User: The target is a 4'-phosphopantetheinyl transferase superfamily protein from Bifidobacterium longum.

Target sequence: MFDNEIKTISRLKNSNPTVAWDRLFFSAKEAVYKAISYAENTAIPFTDIEISLLPIHKFRLKSIRSSYGTTVNGPIPSVTGEWRILQDKEHRKQFILTTACMHSNSQTA

Starting minibinder: GIRVIVEDAKGRAEVVPYPPGATFADIINRELPKLPEEVRREITAWLDRAAATGAFANLMMENDKGPERLRYEISVRPYPDGSQLMRIRDRS

Predicted structure:
Amino acid sequence: MFDNEIKTISRLKNSNPTVAWDRLFFSAKEAVYKAISYAENTAIPFTDIEISLLPIHKFRLKSIRSSYGTTVNGPIPSVTGEWRILQDKEHRKQFILTTACMHSNSQTA
Amino acid sequence: GIRVIVEDAKGRAEVVPYPPGATFADIINRELPKLPEEVRREITAWLDRAAATGAFANLMMENDKGPERLRYEISVRPYPDGSQLMRIRDRS
Repeated sequence: MFDNEIKTISRLKNSNPTVAWDRLFFSAKEAVYKAISYAENTAIPFTDIEISLLPIHKFRLKSIRSSYGTTVNGPIPSVTGEWRILQDKEHRKQFILTTACMHSNSQTA
Repeated sequence: GIRVIVEDAKGRAEVVPYPPGATFADIINRELPKLPEEVRREITAWLDRAAATGAFANLMMENDKGPERLRYEISVRPYPDGSQLMRIRDRS
């Protein structure tokens, strides 16, 4: 987990403690990890993936720490995602949904 | 078509046959009956939107509270020919 992510989770927990923000970040990283791993046929350490939350229930890949030269033959891939948290107060349940889409320019040929 | 692989809580994976016209709604309703109907509908809508944009979908669903933990991971990988591979993993 990156320092900026830890700070963001802490701020969000203070603002809305009923939401599992740490689990949301985990789910978003998993989505990004799988999107990159399948698209590039390479393994990226999960701990090397940094994400940023964006307005209106979105997120994006912010950085990849130790893999910049081995993961992509150029800049890091463009990956964006959406998130949703479903709260069922009647049953005291919370469900965390994330998706990720990798935007590749390799199809310019 | 949608090819469906289901993995139980012990890690055993099985290809579950579905007819060529099966929808995400058909699959979610059959494979995840323990989830509330509203949650299943939201998951289905989420998967339909991802498929419409050609996006890789990866959903992590877990209840946050209560003694019974329901944890599922769903991934959908699109292929260039328009087919899709869907994996449903029980992580409970």

All structures and binding effects discussed here are computed, not measured.

What does A to S at binder position 55 do?

Advisor: Computed binding stays about level, so the starting design remains the incumbent. Either residue in this loop rests against the target's C101, and the added hydroxyl finds no new partner.

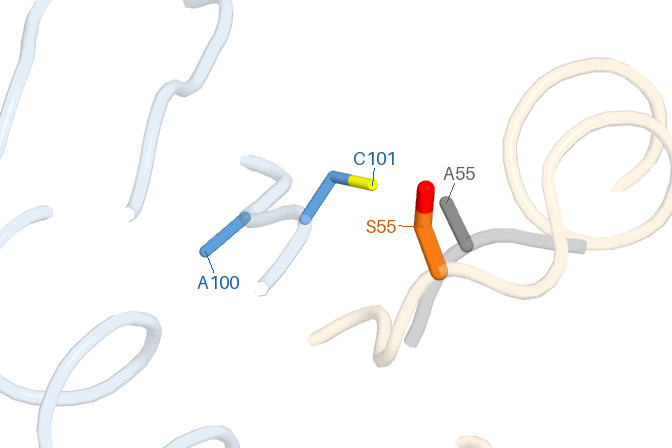
A to S at position 55 near target A100 and C101, with the old side chain gray, the new one orange and target residues blue. The close-ups each come from a single predicted structure, whose polar contacts are dashed; the text counts only contacts that most of the models share.

User: What about V to P at position 15?

Advisor: The modelled interaction gets stronger, and this becomes the incumbent. Neither residue at this strand 2 site keeps contact with the target. Contacts shift along the binder's strand 3, but they do not clearly explain the gain.

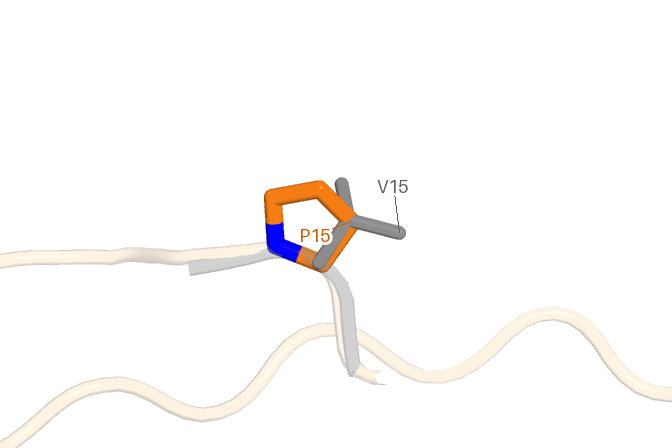
V to P at position 15, with the old binder overlaid on the new pose and no target residue near enough to draw.

User: How does M to L at position 60 fare?

Advisor: It is predicted to bind worse, so methionine stays. On strand 3, M60 lies against target E30 and A31 and forms a backbone hydrogen bond with T98. Leucine meets target F26 and S27 instead and loses that bond, suggesting that its branched shape fits less well.

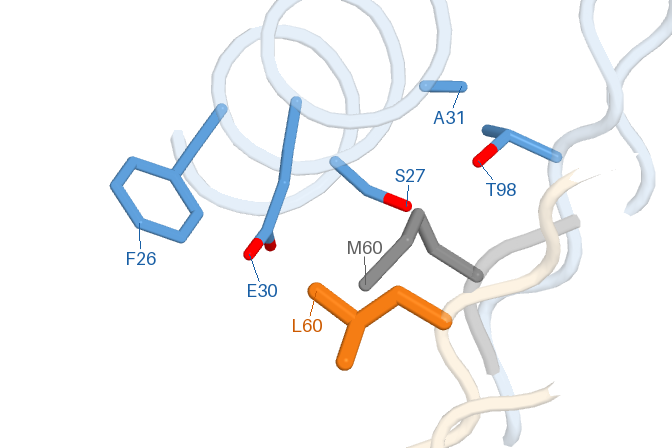
M to L at position 60, with target F26, S27, E30, A31 and T98.

User: And S to Y at position 75?

Advisor: Computed binding goes down, and the substitution is dropped. The strand 4 serine has no lasting target contact, while tyrosine reaches target K34. Binder N58 loses its backbone hydrogen bond to target A100, so the bulky ring may disturb the neighbouring strand.

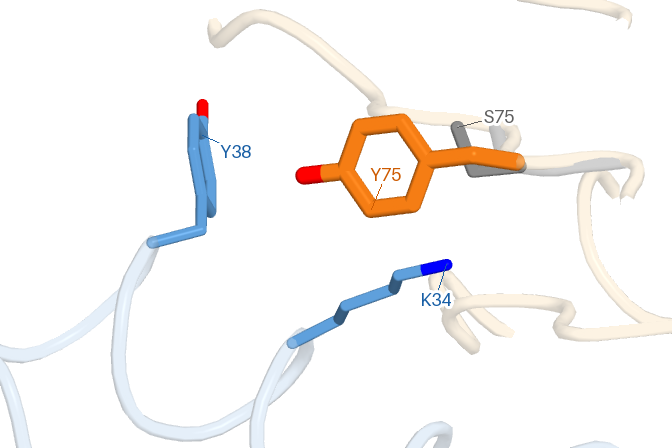
S to Y at position 75 near target K34 and Y38, with the old binder overlaid on the new pose.

User: The next step is R to K at position 89. What happens?

Advisor: This is a poorer predicted binder, so arginine stays. In the incumbent, this strand 5 residue has no steady partner on the target. Lysine puts its positive charge near target K34, and repulsion is a plausible cause.

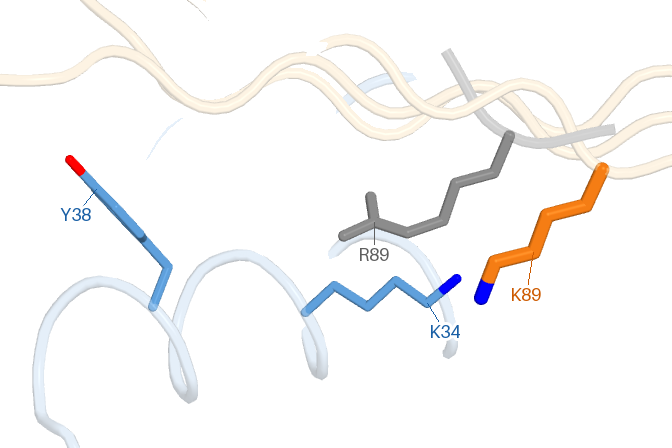
R to K at position 89, with target K34 and Y38.

User: What follows from N to I at position 58?

Advisor: Computed binding goes up, making this the incumbent. Asparagine on strand 3 leans on target K34, whereas isoleucine also engages A31, A35 and Y38, keeping the backbone hydrogen bonds to T99 and A100. A nonpolar side chain probably suits this helix face of alanines, a lysine stem and an aromatic ring.

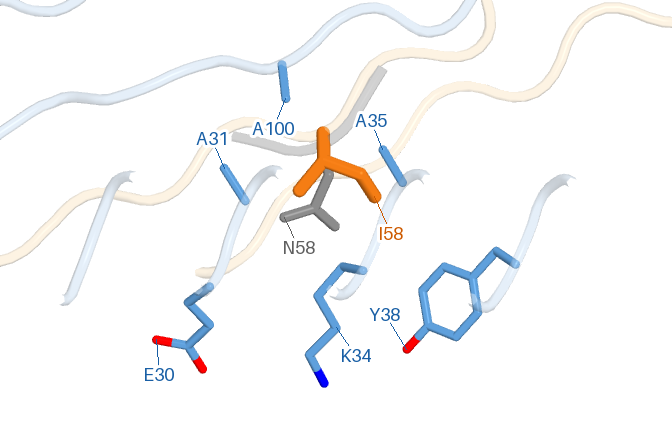
N to I at position 58, with target A31, K34, A35, Y38 and A100.

User: What about R to M at position 77?

Advisor: The modelled interaction hardly changes, and the incumbent stands. Arginine on strand 4 only grazes target Y38, and methionine holds no contact, so there seems little to lose.

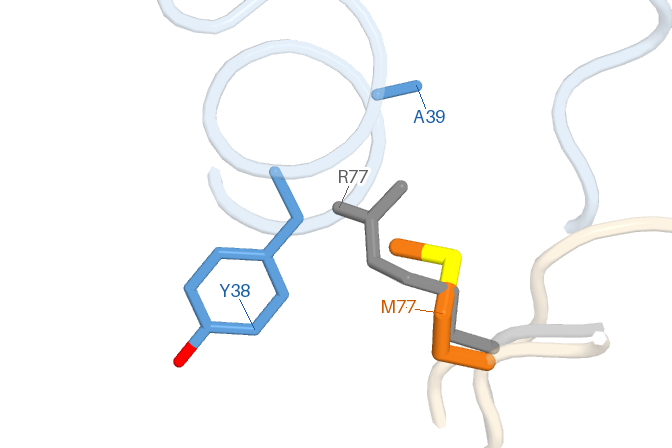
R to M at position 77, beside target Y38 and A39.

User: And R to Y at position 71?

Advisor: It is predicted to bind about as well, and is not kept. On strand 4, tyrosine removes a positive charge near target R23 and hydrogen bonds to E30. Binder I58 loses its backbone bond to target T99, which may offset those benefits.

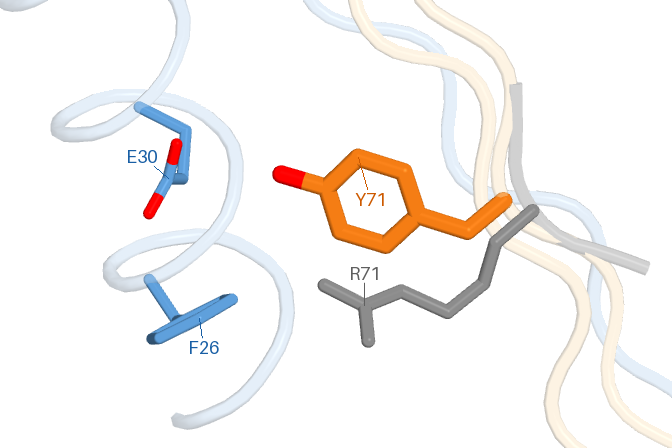
R to Y at position 71, with target F26 and E30.

User: How does P to L at position 67 compare?

Advisor: Computed binding is much the same, so proline stays. Both residues in this loop merely brush target K93.

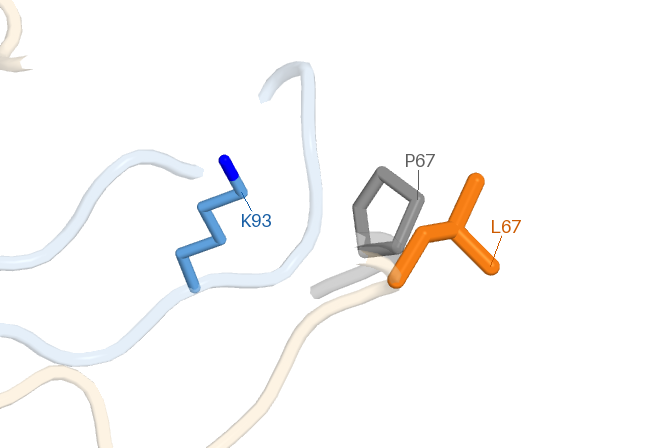
P to L at position 67, beside target K93.

User: What does F to S at position 56 do?

Advisor: The modelled interaction holds steady, leaving the incumbent in place. Phenylalanine in this loop covers target A35 and Y38 and has a backbone hydrogen bond to M102. Serine only skims target A100 and C101, so the lost contacts appear dispensable.

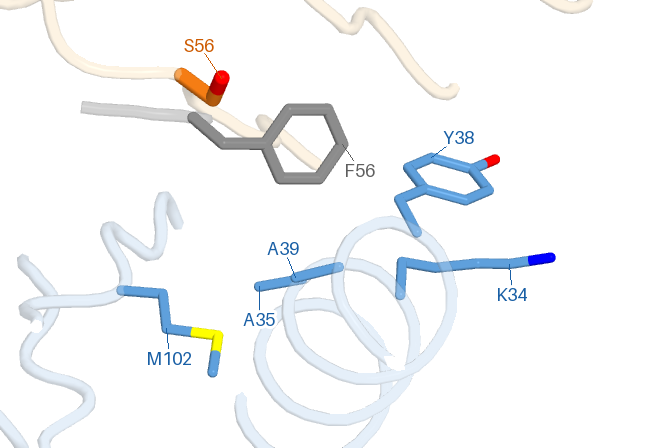
F to S at position 56, with target A35, Y38 and M102.

User: And I to R at position 58?

Advisor: The modelled interaction gets weaker, so isoleucine is retained. Arginine preserves this position's backbone bonds and its contact with target K34, but gives up A31, A35 and Y38. As with asparagine, a polar side chain seems a poorer match for this patch.

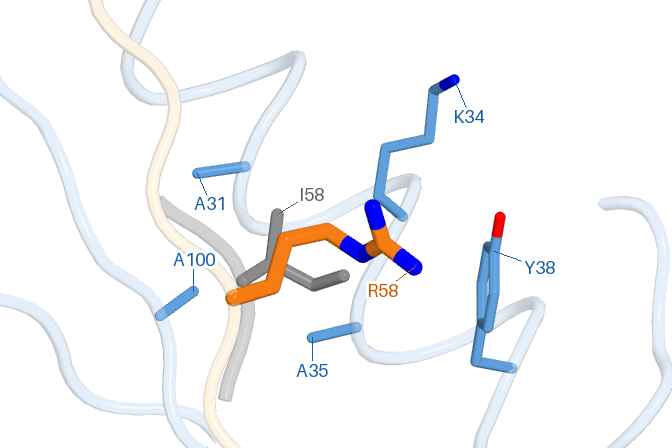
I to R at position 58, with target A31, K34, A35, Y38 and A100.

User: This step combines F to L at position 56 with D to T at position 64. What is the result?

Advisor: The pair gives a better predicted binder, and both carry forward. Leucine keeps phenylalanine's contacts and adds target A39. On strand 3, threonine retains aspartate's contact with target A20 and backbone bond to Q94, while adding packing against R23 and I96 and further hydrogen bonding to Q94. Its methyl and hydroxyl groups may suit this mixed surface, but neither substitution can be credited alone.

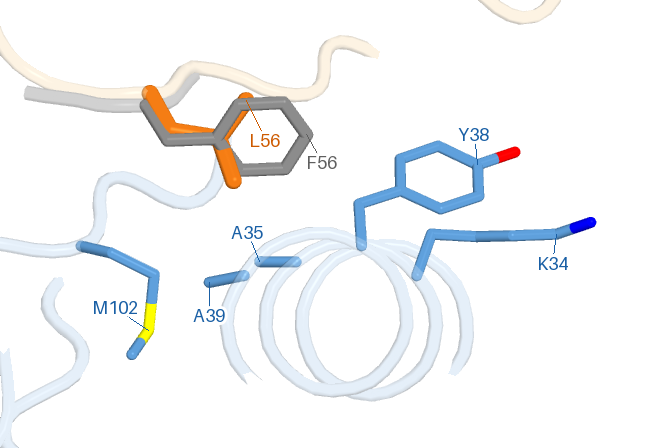
F to L at position 56, with target A35, Y38, A39 and M102.

User: What about W to M at position 46?

Advisor: It is predicted to bind better and becomes the incumbent. Both residues on helix 2 lie across target E82, W83, R84, L97, T98 and T99. Binder I43 now reaches target L97, and binder R49 rests on target E82, so the slimmer, flexible methionine may let the helix settle more snugly.

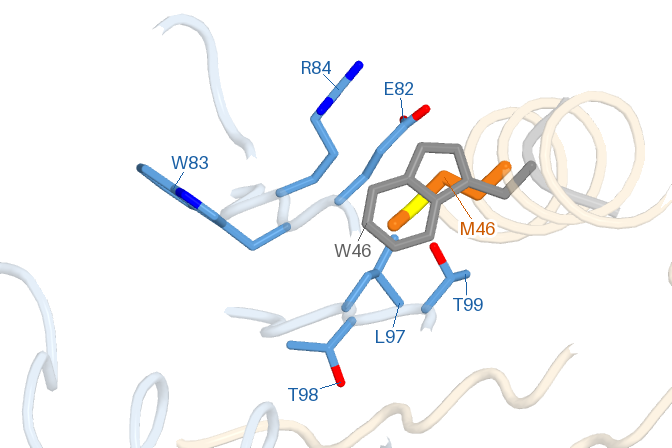
W to M at position 46, with target E82, W83, R84, L97, T98 and T99.

User: How does L to M at position 59 fare?

Advisor: There is no clear change in computed binding, and leucine stays. Either side chain on strand 3 sits against target T99, apparently doing the same job.

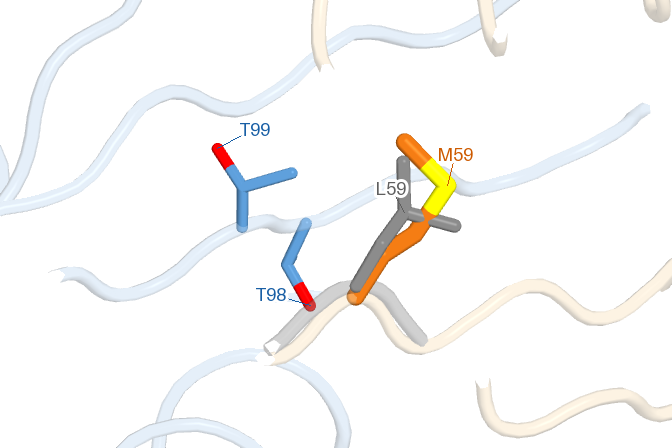
L to M at position 59, beside target T98 and T99.

User: And L to E at position 56?

Advisor: This is a comparable predicted binder, so the incumbent holds. Leucine's packing against target Y38 and A39 gives way to glancing contacts with Y38, A100, C101 and M102. Like serine earlier, glutamate suggests that this loop position is tolerant.

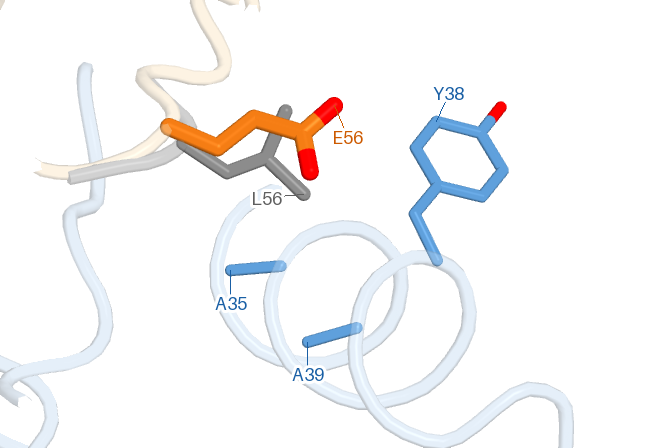
L to E at position 56, with target A35, Y38 and A39.

User: What does K to Y at position 65 do?

Advisor: Computed binding barely moves, and lysine is retained. Both residues on strand 3 hydrogen bond to the backbone of target T18 and lie along K93 and Q94, so the ring offers no evident advantage.

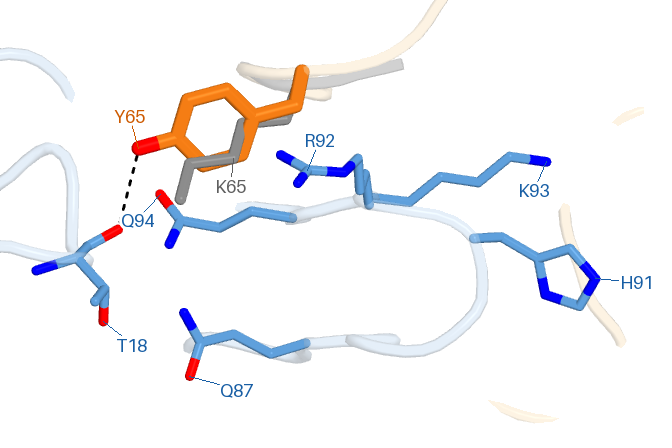
K to Y at position 65, with target T18, K93 and Q94.

User: What about E to K at position 42?

Advisor: It is predicted to bind similarly, and is not adopted. On helix 2, a salt bridge to target R84 becomes a pairing of like charges, while packing against R84, L86 and L97 persists. That packing may matter more than the charge.

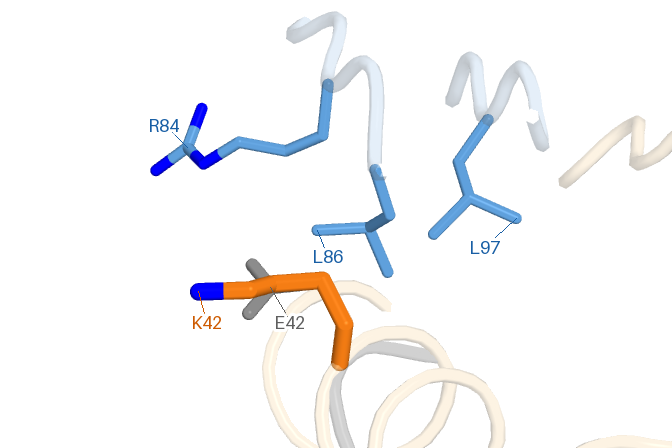
E to K at position 42, with target R84, L86 and L97.

User: Which design is best overall, and what does this target want?

Advisor: The incumbent is predicted to bind far better than the start, with a confidently modelled interface. It carries V to P at position 15, W to M at 46, F to L at 56, N to I at 58 and D to T at 64.

Final sequence: GIRVIVEDAKGRAEPVPYPPGATFADIINRELPKLPEEVRREITAMLDRAAATGALAILMMENTKGPERLRYEISVRPYPDGSQLMRIRDRS

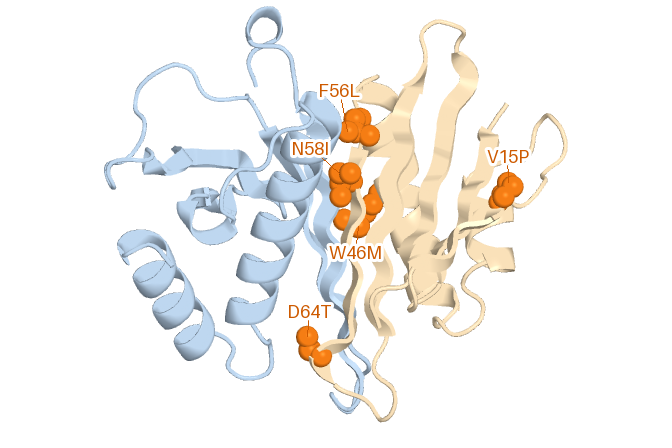
The final complex, with the target pale blue, the binder pale orange and side chains that differ from the start as orange spheres.

The predictions favor a binder whose strand 3 pairs backbone to backbone with the target from Q94 to A100. Along that strand, they prefer nonpolar isoleucine at 58 against the target helix, and methionine over leucine at 60. Threonine at 64 is favored together with leucine at 56, though 56 otherwise tolerates polar residues. On helix 2, flexible methionine at 46 is preferred to bulky tryptophan, while 42 accepts either charge. Proline at 15 helps for reasons the contacts leave unclear.

The predictions disfavor asparagine or arginine at 58 and, near target K34, a bulky tyrosine at binder position 75 or a lysine at 89.